The starting design was a nanobody modelled against a bacterial DUF2789 domain-containing protein.

Target sequence: MDTVIPDFTSLFAQLGLDNDDRAIEQFIDTHKLPANVRIAEAPYWNTSQRLFFEEAITQDAQWAETIEHLDSALHM

Starting nanobody: QVQLQESGGGLVQAGGSLRLSCAVSGITDPISFAYWYRQAPGKQRELVAIISASGKTKYADSAKGRFTISRDNTKNTVYLQMDNLKPEDTAVYYCNAQSGGFSYWGQGTQVTVSS

A model of the two together, with the target as the first chain:
């Protein structure tokens, strides 16, 4: 099965966030997470965004991988 | 058909240096974010370095001060310069590049650092 993995532009659009390259860079720089907080547990998500993370992580690999990339980036 | 080709891995003594390259072909849009990950035997894959579309870089603590990610947009190539290598840097190193709405992986290149 040829599964395509979305990029950050696609993910940020799903979250209802500005998804140009500069906006994504700024989000990462300003939303760092402590080591013990996974992205789905971050305090800055609204209700719809939190539900998206919960569904994406439990349901399918496409979003899960891109979410993992963002989670990793937020911990650097 | 997008392809990422890593190269530059190999066997090196501790304290040595290697430069990894990741040549990206088949894309119609510029590379946005790019990454180097690594995976040592029996361990989970870990992010080593990120470079943004504008060239901003971030590094894992284990890589800071020793590794430098860079990119050449005219060649659609991403690099990882690795200096002062240690045996614990031994792993398969993977490139990931994002372009045109999608994220793509290379097949990996082995880096082995002997004591």

All structures and outcomes here were computed, so every effect on binding is a prediction, not a measurement. Residues are numbered sequentially along each chain, not by an antibody convention.

The nanobody's Phe33, in CDR1, rested against a hydrophobic patch formed by the target's Phe8, Ile24 and Ile28. In CDR2, Ser52 and Ser54 hydrogen-bonded to target Glu25, while Lys56 and Lys58 formed salt bridges with target Asp29. CDR3 ran along the target's N-terminal loop, with Gly101 and Ser103 making backbone hydrogen bonds to target Asp7 and Ile5. Framework residues Tyr37, Leu47 and Trp105 covered the target's C-terminal helix.

## Design 1: K58D and S103G

Combining K58D in CDR2 with S103G in CDR3 gave a large predicted loss. Aspartate formed a salt bridge with the target's Lys32, but gave up lysine's bridge to target Asp29 and its packing on Ile28. Glycine kept the backbone bond to target Ile5 without packing against it. Both mutations removed side-chain contact, and either could have been responsible.

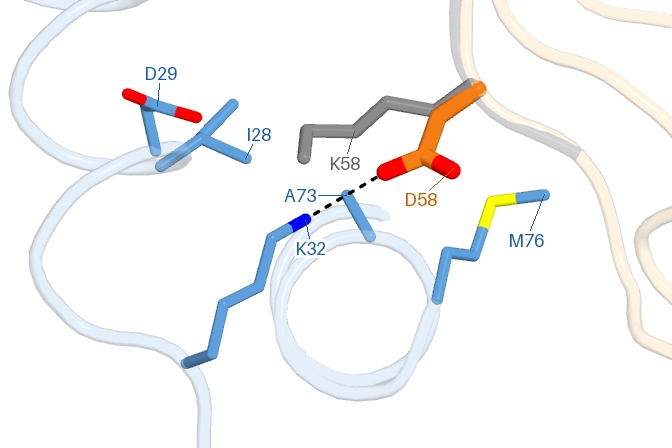
K58D near target Ile28, Asp29, Lys32 and Met76, with the old side chain gray, the new one orange and target residues blue. Here and below, any dashes link polar atoms that lie close in one sampled model; the description keeps to bonds found in a majority of the models.

## Design 2: I50V and S99T

With I50V and S99T, the design scored level with the parent, which was retained. The shorter valine in CDR2 still touched target Met76 but no longer reached Ala73, suggesting that this contact mattered little. In CDR3, threonine only grazed target Asp7, as serine had.

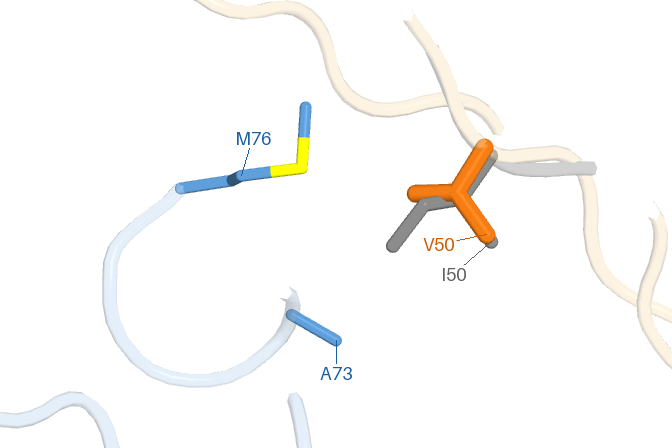
I50V beside target Ala73 and Met76.

## Design 3: F33H and S54V

The F33H and S54V design was much less likely to bind, by the model. Histidine, smaller and more polar than phenylalanine, kept target Phe8 and Ile24 but lost Glu25 and Ile28. Valine lacked serine's hydroxyl, and the hydrogen bonds to target Glu25 from both binder positions 54 and 52 disappeared. Hydrophobic and polar contacts were thus lost together.

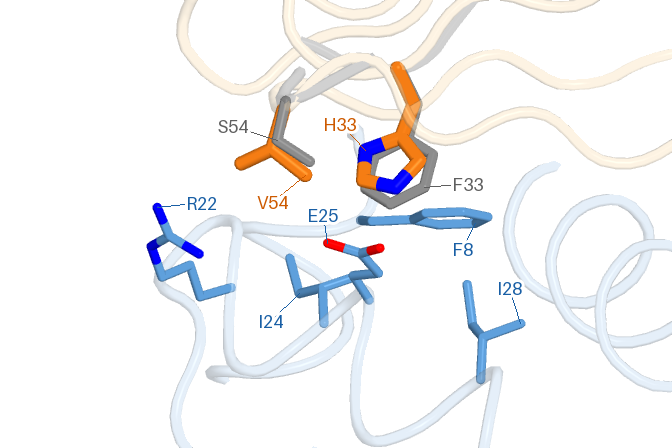
F33H and S54V with target Phe8, Arg22, Ile24, Glu25 and Ile28.

## Design 4: S54K

On its own, S54K scored below the parent. A positive charge near target Glu25 might seem attractive, but the lysine scarcely reached it. The likely cost was the loss of serine's two hydrogen bonds with no salt bridge in return.

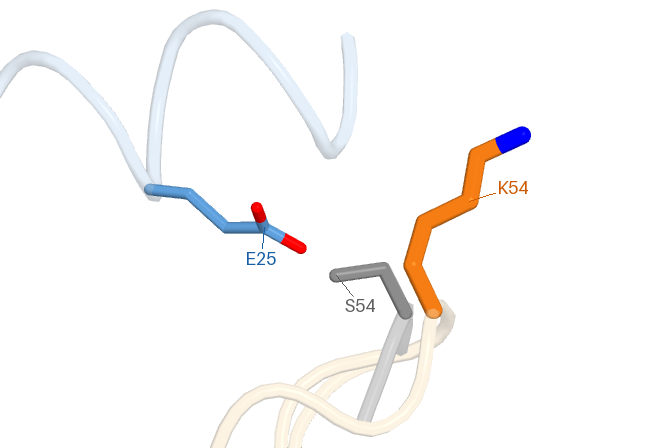
S54K next to target Glu25.

## Design 5: Q98Y and S103K

Two CDR3 mutations, Q98Y and S103K, came out far behind in the prediction. The model found no reliable placement for this design, so its contacts could not be read. In the parent, Gln98 had hydrogen-bonded to the backbone of target Phe8 and Ser103 had lain against Ile5. Larger side chains may have crowded this close approach.

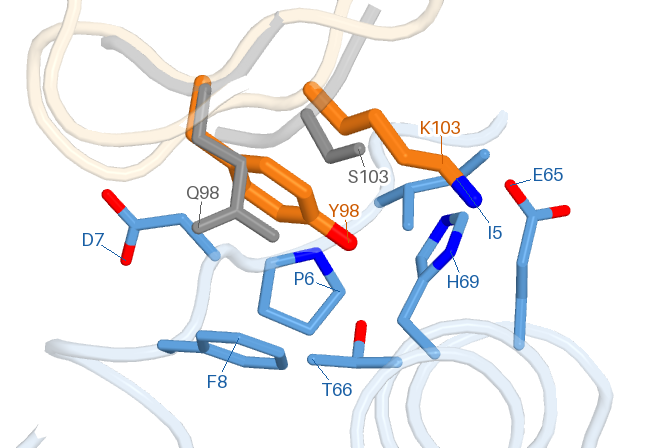
Q98Y and S103K laid onto the parent's pose, near target Ile5, Asp7, Phe8 and His69.

## Design 6: S54R and Q98E

S54R with Q98E was superior by the score and became the parent. Arginine formed the salt bridge to target Glu25 that lysine had not, and lay along Asp21 and Arg22. Its long reach and broad guanidinium group plausibly made up for the positive charge of Arg22 nearby. Glu98 kept the bond to the backbone of target Phe8, though it brought a like charge close to Asp7. The contacts pointed toward arginine, but neither mutation was tested alone.

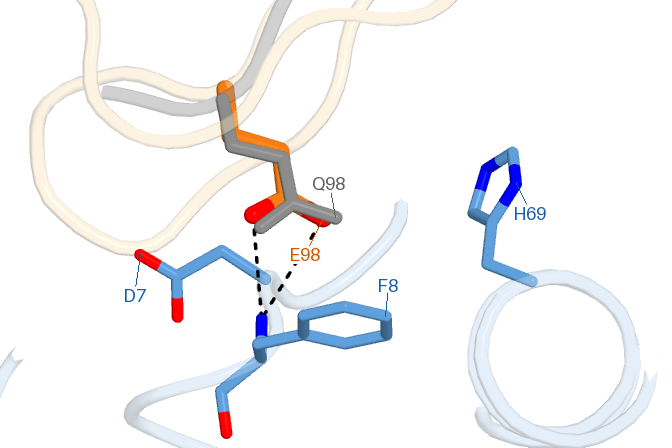
Q98E with target Asp7, Phe8 and His69.

## Design 7: F33L and K58R

The pair F33L and K58R scored far below the new parent and settled into no convincing pose. Both mutations looked conservative. However, leucine lacked the flat ring that had spanned target Phe8, Ile24 and Ile28, and arginine changed the shape of the group meeting Asp29. Either difference might have mattered.

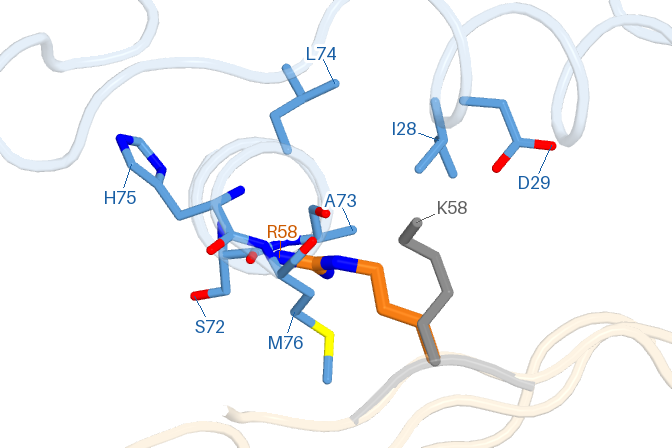
K58R laid onto the parent's pose, near target Ile28, Asp29 and Met76.

## Design 8: S32L and S103E

A large predicted loss followed S32L in CDR1 and S103E in CDR3, again without a dependable pose. The binder's Ser32 had only brushed target Asp7, whereas Ser103 had paired with Ile5. Glutamate may have added unwelcome bulk and charge against an already acidic target, though leucine's share was unknown.

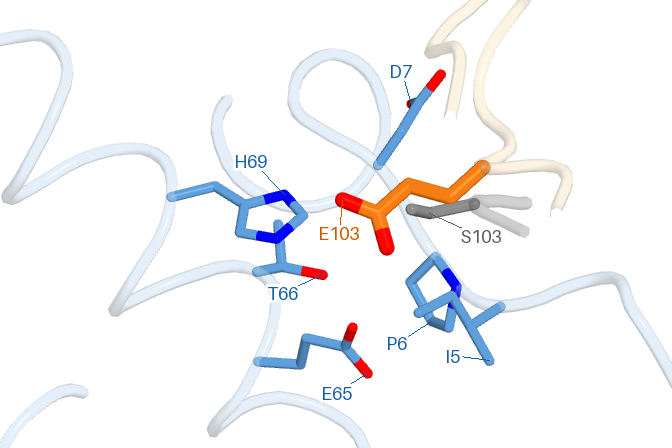
S103E among target Ile5, Pro6, Asp7, Glu65 and His69.

## Design 9: S103P and Y104E

S103P and Y104E made the design far inferior by the score. Proline has no backbone NH to donate, and position 103 lost its hold on target Ile5. The binder's Phe102 took over that pairing while Gly101 lost its bonds to target Asp7, suggesting that CDR3 had slipped out of register. Position 104 made no lasting contact before or after.

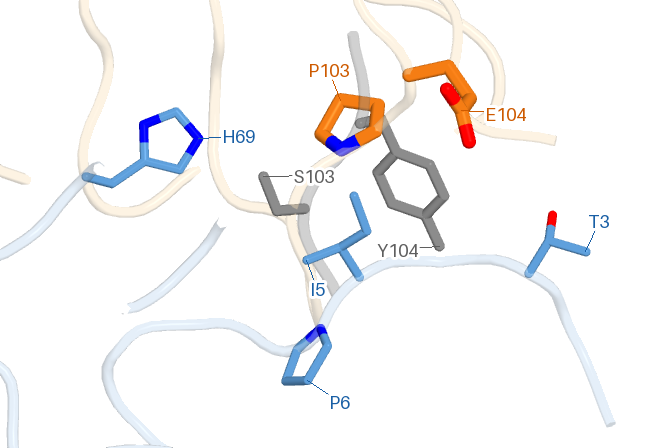
S103P and Y104E with target Thr3, Ile5, Pro6 and His69.

## Design 10: I50Y and K58L

In CDR2, I50Y and K58L together came out behind the parent. Tyrosine touched target Ala73 instead of Met76. Leucine kept Met76 but lost Ile28 and the salt bridge to Asp29, so hydrophobic character alone may not have been enough at position 58.

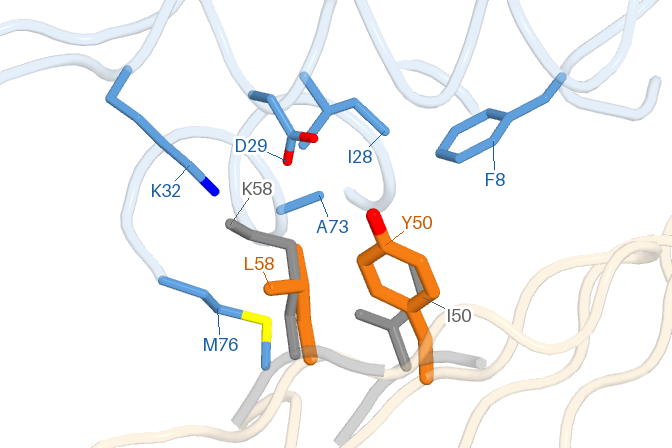
I50Y and K58L near target Ile28, Asp29, Ala73 and Met76.

## Design 11: K58W

The single mutation K58W brought a predicted gain and was carried forward. Tryptophan packed against target Glu25 and Ile28 and replaced the salt bridge to Asp29 with a hydrogen bond, while the binder's Ile50 regained target Ala73. A positive charge was therefore dispensable here. The indole probably suited the site because it offered a broad nonpolar face together with a hydrogen-bond donor.

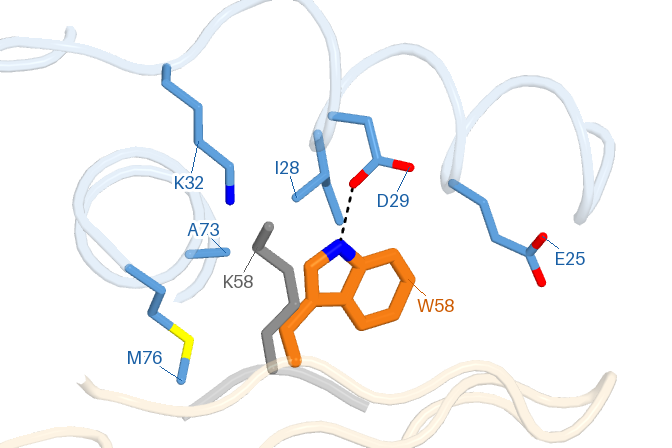
K58W with target Glu25, Ile28, Asp29 and Met76.

## Design 12: S32K and Y35W

With S32K and Y35W in CDR1, the design was more likely to bind, by the model, and it replaced the parent. Where serine had hardly engaged the target, the binder's new Lys32 hydrogen-bonded to target Thr9 and formed a salt bridge with Asp21. Trp35 met target Phe8 and His69, as tyrosine had, but with a larger ring. These changes apparently outweighed the loss of binder Asn96's contacts with His69, although the credit could not be divided between them.

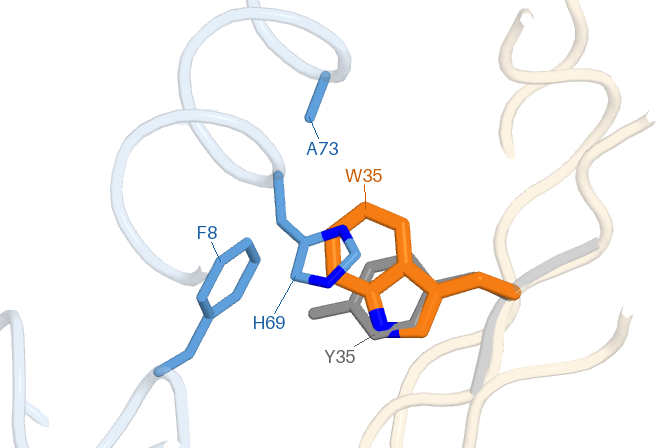
Y35W with target Phe8, His69 and Ala73.

## Design 13: S52R and S103F

S52R and S103F scored far below the parent, and the model could not place the design with confidence. Each mutation replaced a serine that had been hydrogen-bonded to the target, Ser52 to Glu25 and Ser103 to the Ile5 backbone. The much larger side chains may not have fitted.

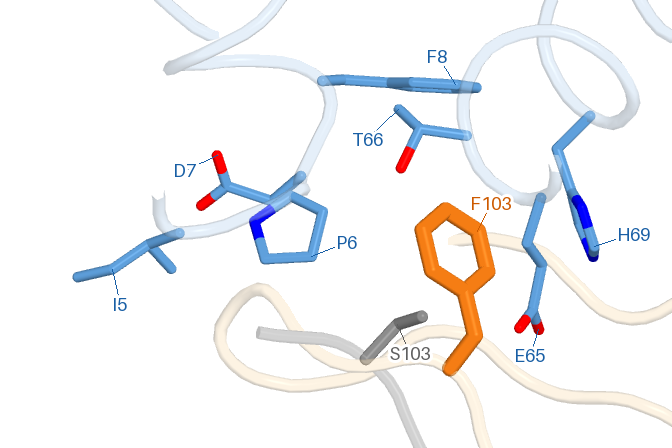
S103F near target Ile5, Pro6, Phe8, Glu65 and His69.

## Design 14: Y59F

Y59F left the prediction essentially unchanged and was not kept. Either ring sat at the edge of the interface, just skimming target Met76, so the hydroxyl apparently contributed little.

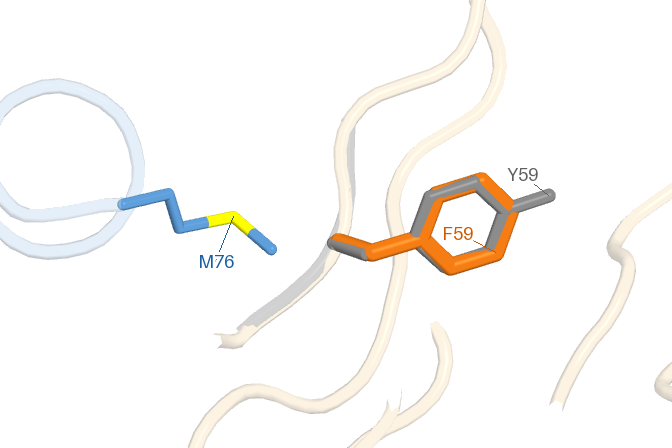
Y59F beside target Met76.

## Design 15: S52Y

S52Y alone produced a large predicted loss. Tyrosine touched more of the target, packing on Glu25, Ile28 and Met76, but serine's hydrogen bond to Glu25 was gone. The binder's Arg54 also stopped packing on Glu25, and its Lys32 lost the bond to target Thr9. The added bulk seemed to have disturbed a well-fitted polar network.

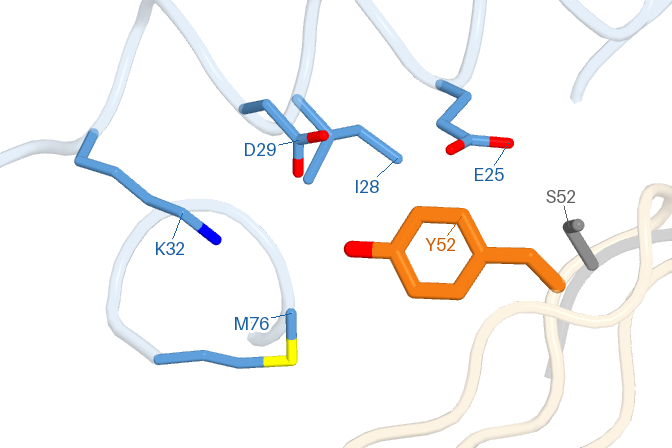
S52Y with target Glu25, Ile28 and Met76.

## Design 16: F33Y and R54Y

F33Y with R54Y came out far behind the parent. Tyr33 preserved the hydrophobic contacts and added a hydrogen bond to the backbone of target Glu25. Tyr54 still lay on target Asp21 and Arg22 but lost the salt bridge to Glu25. That loss was a plausible cause, though burying a hydroxyl at position 33 could also have been costly.

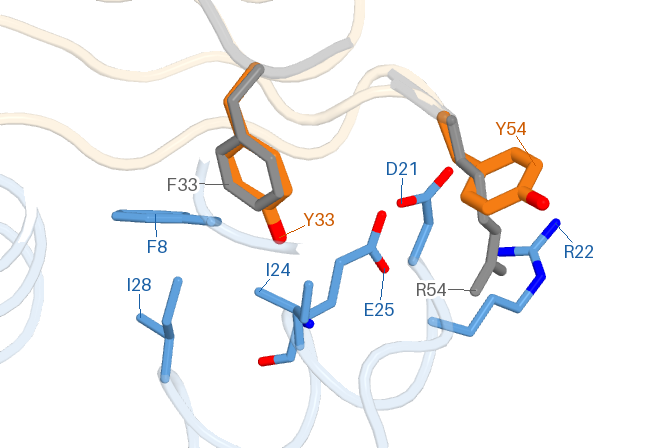
F33Y and R54Y with target Phe8, Asp21, Arg22, Ile24, Glu25 and Ile28.

## The final design and the target's preferences

Design 12 was the best overall, carrying S32K, Y35W, S54R, K58W and Q98E. It scored far above the start, and its interface was predicted with confidence.

Final nanobody: QVQLQESGGGLVQAGGSLRLSCAVSGITDPIKFAWWYRQAPGKQRELVAIISARGKTWYADSAKGRFTISRDNTKNTVYLQMDNLKPEDTAVYYCNAESGGFSYWGQGTQVTVSS

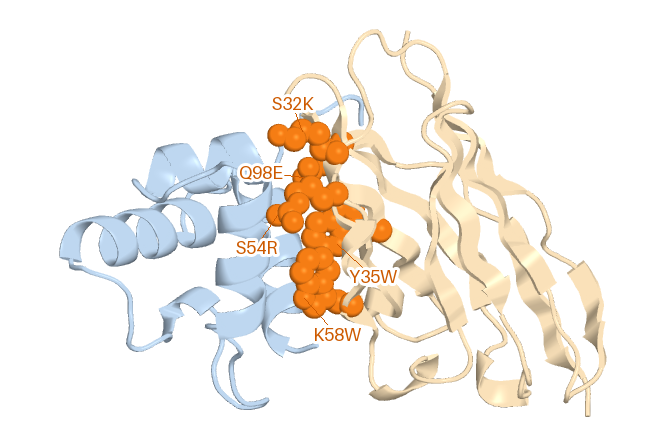
The final complex, with the target pale blue, the binder pale orange and the mutated side chains as orange spheres.

The predictions favored aromatic side chains over the target's hydrophobic surface: Phe33 on Phe8, Ile24 and Ile28, Trp35 on Phe8 and His69, and Trp58 on Ile28 with a bond to Asp29. Around these, they favored hydrogen-bond donors that actually reached the target's acids: the binder's Lys32 for Asp21, the small Ser52 and long Arg54 for Glu25, and Lys56 for Asp29. The best design also kept CDR3's backbone pairing with target Ile5 and Asp7, and the framework contacts with Glu65 and His69.

Small changes at binder positions 50, 59 and 99 were tolerated. The predictions disfavored bulk at position 52 and residues at 54 that let go of target Glu25. Every design that replaced Phe33 or Ser103 also fell far behind, although each carried a second mutation.